# Tuning an antibody Fv against an Oscillospiraceae sporulation protein

The starting design is an antibody Fv set against the strands and neighbouring loops of an Oscillospiraceae sporulation protein, possibly a single domain of it. All structures and binding outcomes here are computed, and none has been measured.

Target: MKRKKRANKEPFRINVVEMAMQPRLEIFGNRELVIDGCAGVLEYSAEKIRVRYGRMVLQIGGRNLKISNLGAKSLSVTGFFTGFEFLS

Starting design: VH: QVQLVQSGAEVKETGESLNISCKVSGNSFTNFYISWVRQMPGNGLEWMGRINLEDSDTNYRPSFQGHVTISADKSTSTAYLQWRSLKASDTAMYYCARPPTGAGFWLGPNGPFGIWGQGTMVTVSS VL: EIVMTQSPLTLPVTPGAPASISCRSSQSLVDSDGSDLLDWYLQKPGQSPQLLIYLASMRYSGVPDRFSGSGSGTDFTLKISRVEAEDVGVYYCMQSLEGPDFGQGTRLEIK

Co-folded model of the target and the binder:
């Protein structure tokens, strides 16, 4: 396995975030959303979903929340959305 | 709502074998890591190892490697912690723990531990 | 293995007063994505541990907002803005960067 410790990068790049891809959030009304480029699910309930969103955590609040599609780097959520918060 | 339900307390003698269990109940999502955590009387918490219930991939703290066996039954969503021959020093409370619901997509299987079993007290006398 | 060192080991607190618990790691807990993989747990008397804070500062759902975590790299702090009787117990930090290691615990007591 060739995982770079602080990357293929020299020590002076320890503070640089890789900007080749940023996560994208698409919201359709208040009933469906799609996230591309997320790094994983942190918490999941019918009232709250937290996902890694770049260097932040995206909190989705609502009712009847369900992950309806889950890919390697993407997910879809359905339900009734009441709020979105970016937490750090 | 996911819960971890552990088997009941055990009173055993040195040299006996033991198998304790941790059953996941509630909605299962994808890959699940179950960790075992030991708490000796009057002491802090010590991670022993973990297993992925989907493929039985296991990982042990080196000091526990060869002393206990962690296994799983995917069909019953149950993890096990087993001893072939108990010692008095195995007297402890044993917890199973796992990440919060849905966090099985987390790349780091080492925590956080959002969900804990109720604990299984194991008492070993000589 | 990463050595996790907590201080103080015993913390007597007057009800309503603030409390602060330190946790230091023998190596950086920063993951490849820049996150600090440090958790805080509370074990109340006779109970299983419960998660309070993850990612060094992210309050777990259901945890009162009087609990906060801060710090980065190797130096982390848990703060309770106003200690209540229900906060009595042993607090543990834990690293989750590799096979987990807990701190030795801090016993919070009402005096």
């Amino acid at each position: 396995m060739k995982r770079k410790k602080r990357a293929n990068k020299e020590p002076f790049r320890i503070n640089v975030v890789e900007m080749a891809m940023q996560p994208r959030l698409e919201i359709f009304g208040n009933r469906e959303l799609v996230i591309d480029g997320c790094a994983g699910v942190l918490e999941y309930s019918a009232e709250k979903i937290r996902v890694r969103y770049g260097r932040m955590v995206l909190q989705i609040g609502g009712r009847n929340l369900k992950i309806s599609n889950l890919g390697a780097k993407s997910l879809s959520v359905t339900g009734f959305f009441t709020g979105f918060e970016f937490l750090s | 709502q996911v819960q971890l339900v552990q088997s009941g307390a055990e009173v055993k003698e040195t040299g006996e074998s033991l198998n304790i269990s941790c059953k996941v109940s509630g909605n299962s999502f994808t890959n699940f890591y179950i960790s075992w955590v030991r708490q000796m009387p009057g002491n802090g918490l010590e991670w022993m190892g973990r297993i992925n219930l989907e493929d039985s991939d296991t990982n042990y703290r080196p000091s526990f490697q060869g002393h206990v066996t962690i296994s799983a039954d995917k069909s019953t969503s149950t993890a096990y912690l087993q001893w072939r021959s108990l010692k008095a020093s195995d007297t402890a409370m044993y917890y199973c723990a796992r990440p919060p619901t849905g966090a099985g997509f987390w790349l780091g299987p080492n925590g956080p531990f959002g969900i804990w079993g109720q604990g299984t007290m194991v008492t070993v006398s000589s | 293995e990463i050595v996790m060192t907590q201080s103080p080991l015993t913390l007597p607190v007057t009800p309503g007063a603030p409390a602060s618990i330190s946790c230091r790691s023998s190596q950086s807990l920063v993951d490849s994505d820049g996150s600090d993989l440090l958790d805080w747990y509370l074990q109340k008397p006779g109970q299983s541990p419960q998660l309070l804070i993850y990612l060094a500062s992210m309050r777990y759902s259901g945890v009162p907002d009087r609990f906060s975590g801060s710090g980065s790299g190797t130096d982390f702090t848990l703060k309770i803005s106003r200690v209540e009787a229900e906060d009595v117990g042993v607090y543990y930090c834990m690293q989750s960067l590799e096979g987990p290691d807990f701190g030795q615990g801090t016993r919070l007591e009402i005096k």

Numbering runs sequentially along each chain. Heavy-chain F29 rests on target Y44 and I67, and heavy-chain F105 on target V41 and L70. Light-chain D33 and S35 engage target R52, while light-chain Y54 and M58 through S61 cover target L42, E43, K48, R50, V57 and L87. Each variant is compared with the parent sequence, the best design so far.

## Light-chain S61Y

Problem: If S61Y were the only difference from the parent sequence, would predicted binding remain the same?

Solution: No, it would fall sharply. S61, in CDR-L2, hydrogen-bonds to target E43 and K48. Tyrosine leaves no reliable pose, probably because its ring holds the hydroxyl too far out to replace serine's.

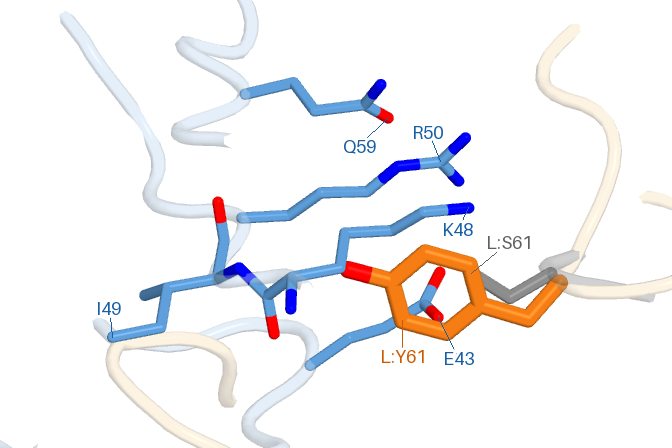
Light-chain S61Y on the parent pose near target E43, K48 and R50, with the old side chain gray, the new orange and target residues blue. These views use one predicted model apiece and draw its polar contacts as dashes; the text goes by what most predictions agree on, which may be fewer bonds.

## Light-chain Y60K

Problem: Describe the predicted binding consequence of Y60K.

Solution: Improvement. Y60 lies against target E43, whereas lysine only grazes E43 and R50. The pose shifts: heavy-chain T101 pairs backbones with target V41, heavy-chain W106 reaches C38, and the light-chain S61 backbone bonds to E43, although light-chain M58 leaves R50. The benefit probably comes from this reseating. Y60K is carried forward.

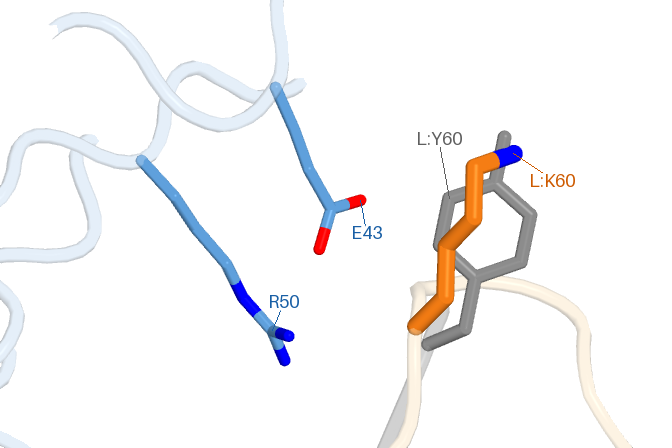
Light-chain Y60K beside target E43 and R50.

## Heavy-chain W106S/L107I

Problem: Predict the effect of W106S/L107I on complex formation.

Solution: It is predicted to be disfavoured. In CDR-H3, W106 covers target C38, A39 and G40, and serine makes no lasting contact. I107 gains packing on target R52, apparently too little to compensate.

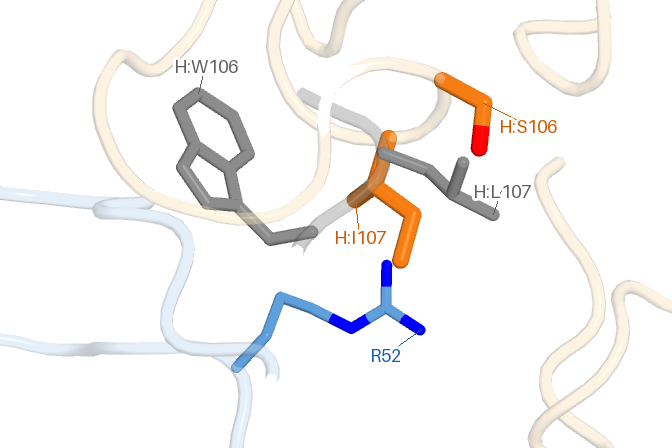
Heavy-chain W106S/L107I near target R52, with the parent laid onto the new pose.

## Light-chain G34K/L37R/Y54R

Problem: Is predicted binding lost with G34K/L37R/Y54R?

Solution: Yes, it declines steeply, with no dependable pose. G34 and L37 skim target R55 and R52, while framework Y54 packs against L42 and E43 and hydrogen-bonds to E43 and R50. Added positive charges may repel these arginines, but losing the tyrosine could suffice.

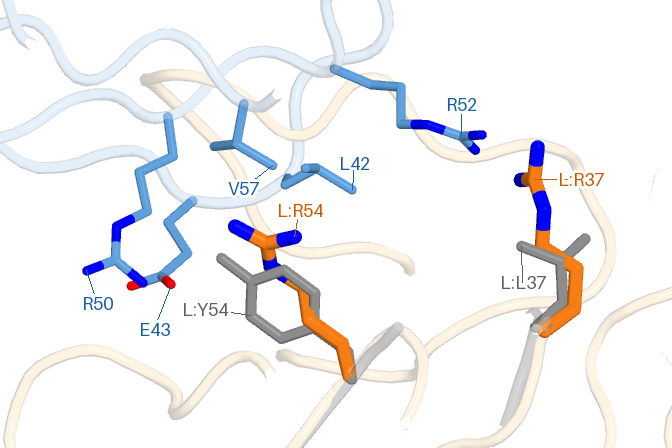
Light-chain L37R/Y54R on the parent pose near target L42, E43, R50 and R52.

## Heavy-chain G104M

Problem: With G104M as the only change, would predicted binding stay the same?

Solution: No, it would decrease. G104 forms a backbone hydrogen bond with target A72. Methionine trades this for packing on A39, and heavy-chain L107 picks up A39 and R52. Glycine's flexibility may permit a loop shape worth more than the extra packing.

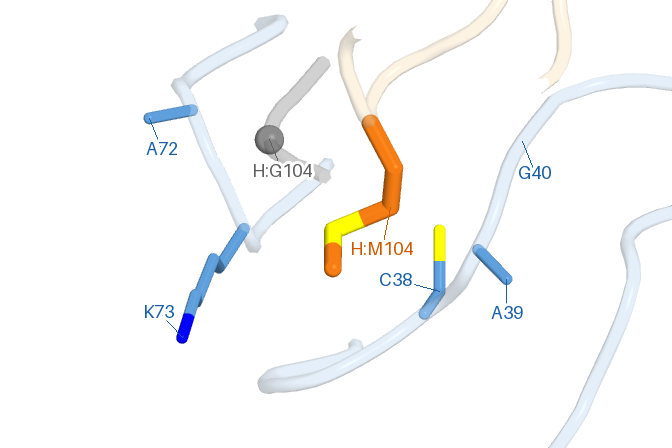
Heavy-chain G104M near target A39 and A72, with the parent laid onto the new pose.

## Heavy-chain P100A and light-chain L37M/Y54A

Problem: What is the expected binding consequence of P100A/L37M/Y54A?

Solution: Decline, and a large one. No convincing pose emerges. Heavy-chain P100 and light-chain Y54 both press on target L42, so two alanines probably strip its cover. L37 only brushes target R52, and the three effects cannot be separated here.

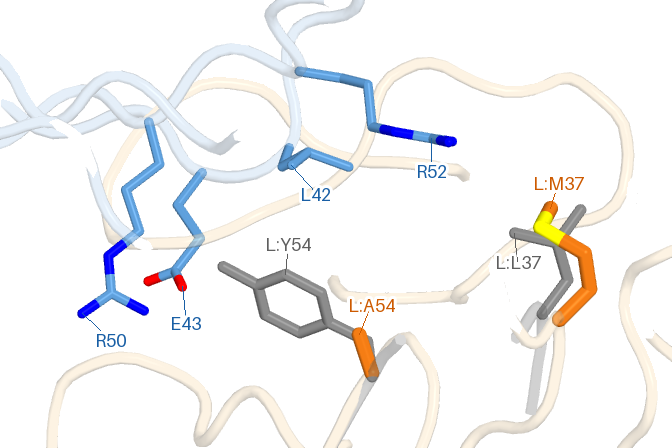
Light-chain L37M/Y54A on the parent pose near target L42, E43, R50 and R52.

## Light-chain Y54A

Problem: Predict how Y54A alone affects complex formation.

Solution: It is predicted to be strongly disfavoured, without a settled pose. Alanine lacks both the ring that meets target L42 and E43 and the hydroxyl suited to E43 and R50. This mutation could account for the previous result by itself.

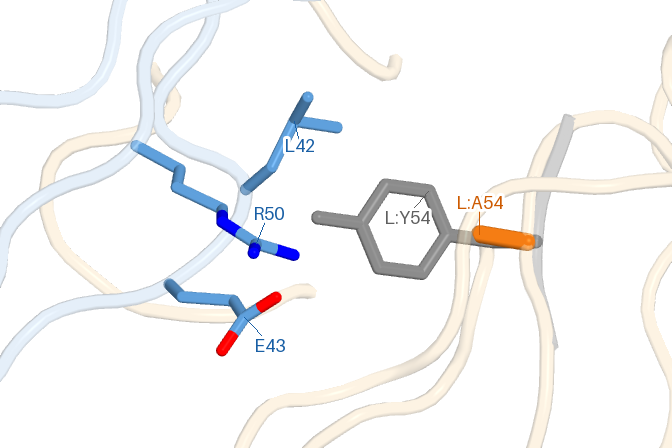
Light-chain Y54A on the parent pose near target L42, E43 and R50.

## Light-chain M58E/S61Q

Problem: Is binding expected to be lost with M58E/S61Q?

Solution: Yes, it drops heavily, and the pose becomes uncertain. M58 sits on target V57 and L87, a hydrophobic patch ill suited to a charge. Glutamine may also be too long for serine's bonds to target E43 and K48. Either could be responsible.

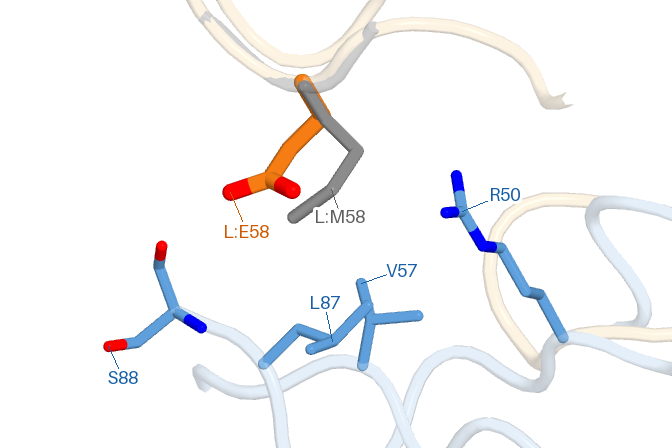
Light-chain M58E on the parent pose near target R50, V57, L87 and S88.

## Heavy-chain G102N and light-chain R59K/S61G

Problem: If only G102N/R59K/S61G differed, would predicted binding hold steady?

Solution: No, it would be far weaker, with no trustworthy pose. Glycine removes the S61 hydroxyl serving target E43 and K48. Asparagine may crowd the spot where G102 skirts target A39, G40, V41 and L70. R59 bonds to target R50 through backbone, which lysine could in principle preserve.

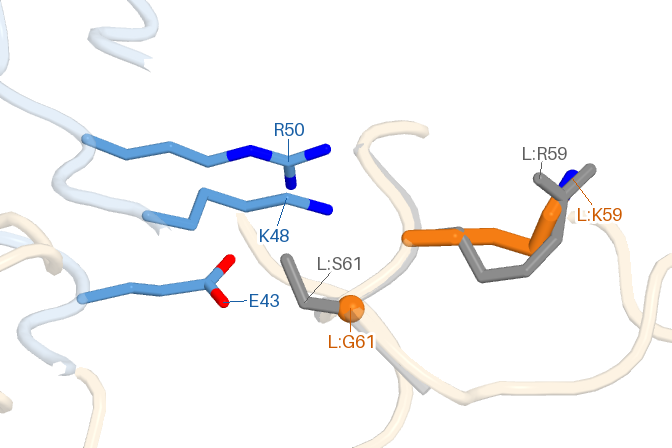
Light-chain R59K/S61G on the parent pose near target E43, K48 and R50.

## Heavy-chain T101V/L107I and light-chain S35G

Problem: Give a verdict on the predicted binding consequence of T101V/L107I/S35G.

Solution: Improvement. V101 keeps the backbone pairing with target V41 but loses threonine's packing on L70. I107 now brushes target A39, and G35 gives up serine's hydrogen bond to R52. The pose moves, taking heavy-chain W106 off target C38. These contacts do not explain the gain. All three mutations join the parent sequence.

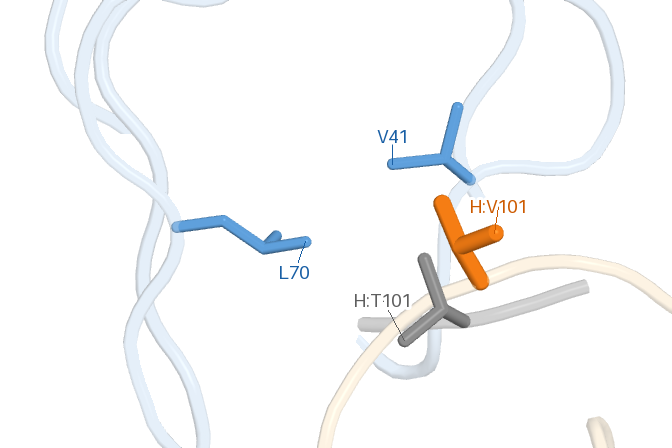
Heavy-chain T101V beside target V41 and L70.

## Heavy-chain W106F and light-chain Y54L

Problem: Predict the outcome of W106F/Y54L for complex formation.

Solution: It is predicted to be heavily disfavoured. F106 keeps target A39 and G40 and adds V41, while heavy-chain F105 gains V41 and L75. L54 still touches target L42 but loses all contact with E43 and the bond to R50. That loss is the likelier cause, suggesting that hydrophobic bulk cannot replace this tyrosine.

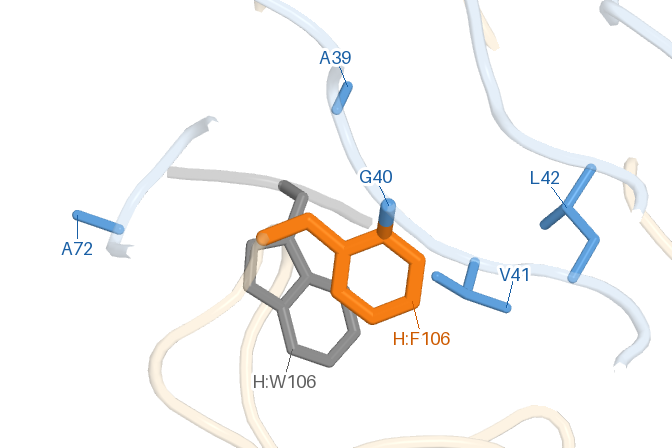
Heavy-chain W106F near target A39, G40 and V41.

## Heavy-chain W106S

Problem: Is predicted binding lost with W106S alone?

Solution: No, it is roughly preserved, although serine only grazes target A39 where tryptophan covered A39 and G40. W106S/L107I may have cost more because tryptophan then also reached C38. The parent sequence keeps W106.

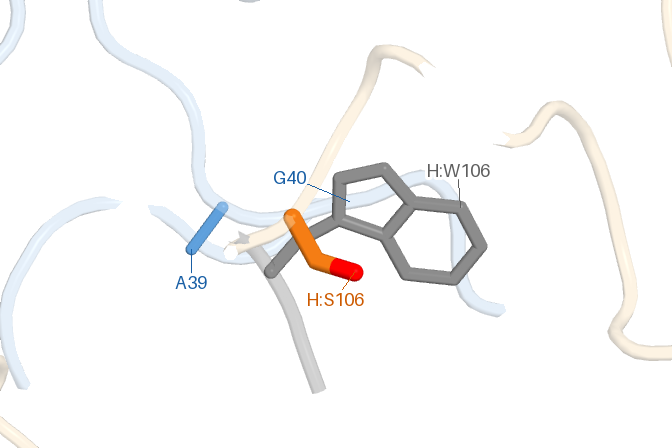
Heavy-chain W106S beside target A39 and G40.

## Heavy-chain S28I/P100F

Problem: Were S28I/P100F the only difference, would predicted binding be unchanged?

Solution: No, it would plunge, leaving no credible pose. S28, in CDR-H1, has no stable contact, so suspicion falls on P100. Phenylalanine may crowd target L42 or remove proline's restraint on CDR-H3, though neither mutation is tested alone.

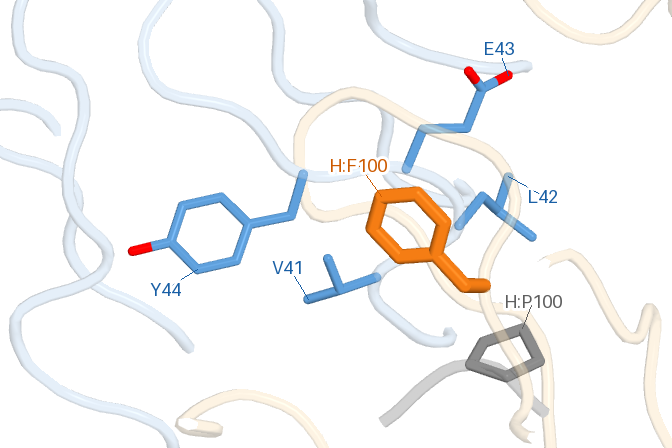
Heavy-chain P100F on the parent pose near target V41, L42, E43 and Y44.

## Heavy-chain N110L and light-chain M58I

Problem: Sum up the expected binding consequence of N110L/M58I.

Solution: Improvement. Position 110 makes no persistent contact before or after. I58 retains target L87 and S88 but releases V57, and light-chain D33 gains packing on target G54. The stiffer isoleucine may seat CDR-L2 better, but the credit cannot be divided. Both mutations are kept.

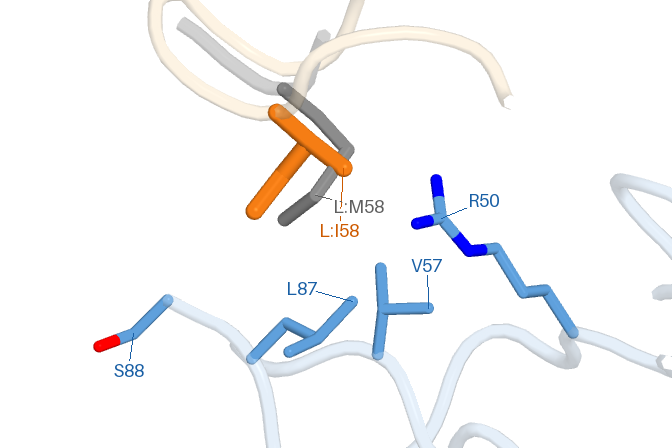
Light-chain M58I near target V57, L87 and S88.

## Heavy-chain W106I/I107L

Problem: Predict what W106I/I107L does to complex formation.

Solution: It is predicted to be essentially unaffected. Both parent residues lean on target A39. I106 loses steady contact and L107 moves to target R52, suggesting that this stretch is tolerant. The parent sequence stands.

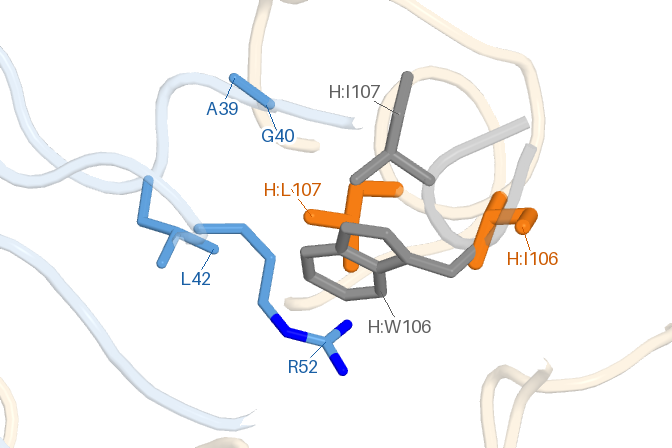
Heavy-chain W106I/I107L near target A39 and R52.

## Heavy-chain V101T and light-chain K60A

Problem: Is binding predicted to be lost with V101T/K60A?

Solution: Yes, it declines. T101 loses the backbone bond to target V41, while A60, like lysine, just skims E43 and R50. As the pose shifts, light-chain I58 gains target V57, but heavy-chain P112 leaves L42 and light-chain D33 leaves G54. Threonine supported the V41 bond earlier, so the loss probably depends on context.

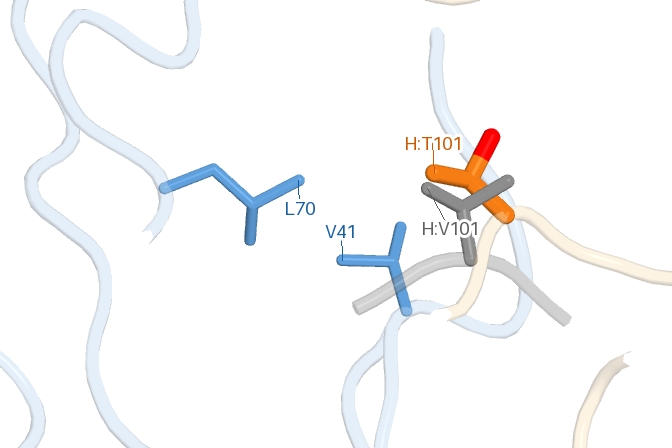
Heavy-chain V101T beside target V41 and L70.

## What this target wants

The best design carries heavy-chain T101V/L107I/N110L and light-chain S35G/M58I/Y60K. It has a confidently modelled interface and is predicted to bind far better than the start.

Final design: VH: QVQLVQSGAEVKETGESLNISCKVSGNSFTNFYISWVRQMPGNGLEWMGRINLEDSDTNYRPSFQGHVTISADKSTSTAYLQWRSLKASDTAMYYCARPPVGAGFWIGPLGPFGIWGQGTMVTVSS VL: EIVMTQSPLTLPVTPGAPASISCRSSQSLVDSDGGDLLDWYLQKPGQSPQLLIYLASIRKSGVPDRFSGSGSGTDFTLKISRVEAEDVGVYYCMQSLEGPDFGQGTRLEIK

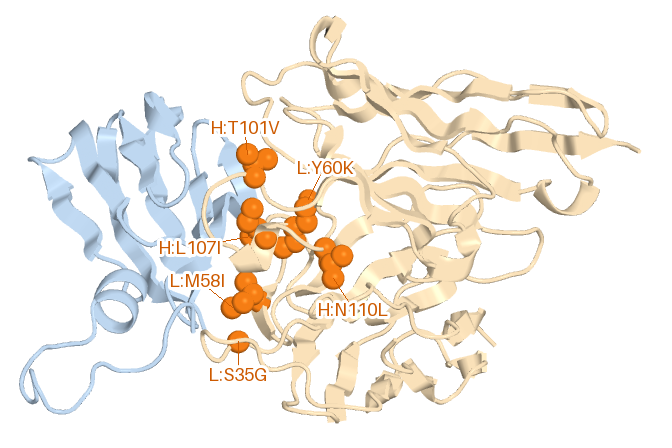
The final complex, with the target pale blue, the binder pale orange and changed side chains as orange spheres.

The predictions favour light-chain tyrosine at 54, spanning target L42, E43 and R50, and a small hydroxyl side chain at 61 for E43 and K48. They prefer lysine to tyrosine at light-chain 60, and the best design offers a hydrophobic residue at 58 to target L87. Light-chain D31 forms a salt bridge with target R52, and R59 makes a backbone bond to R50.

On the heavy chain, the favoured arrangement has P100 and P112 against target L42, V101 pairing backbones with V41, glycine at 104, and F29 on Y44, I67 and L70. Positions 106 and 107 look more forgiving in the later designs.

The predictions argue most clearly against replacing light-chain Y54 or S61, or enlarging heavy-chain G104. Combined mutations also caution against replacing heavy-chain P100, putting charge at light-chain 58, or adding basic residues opposite the target's arginines.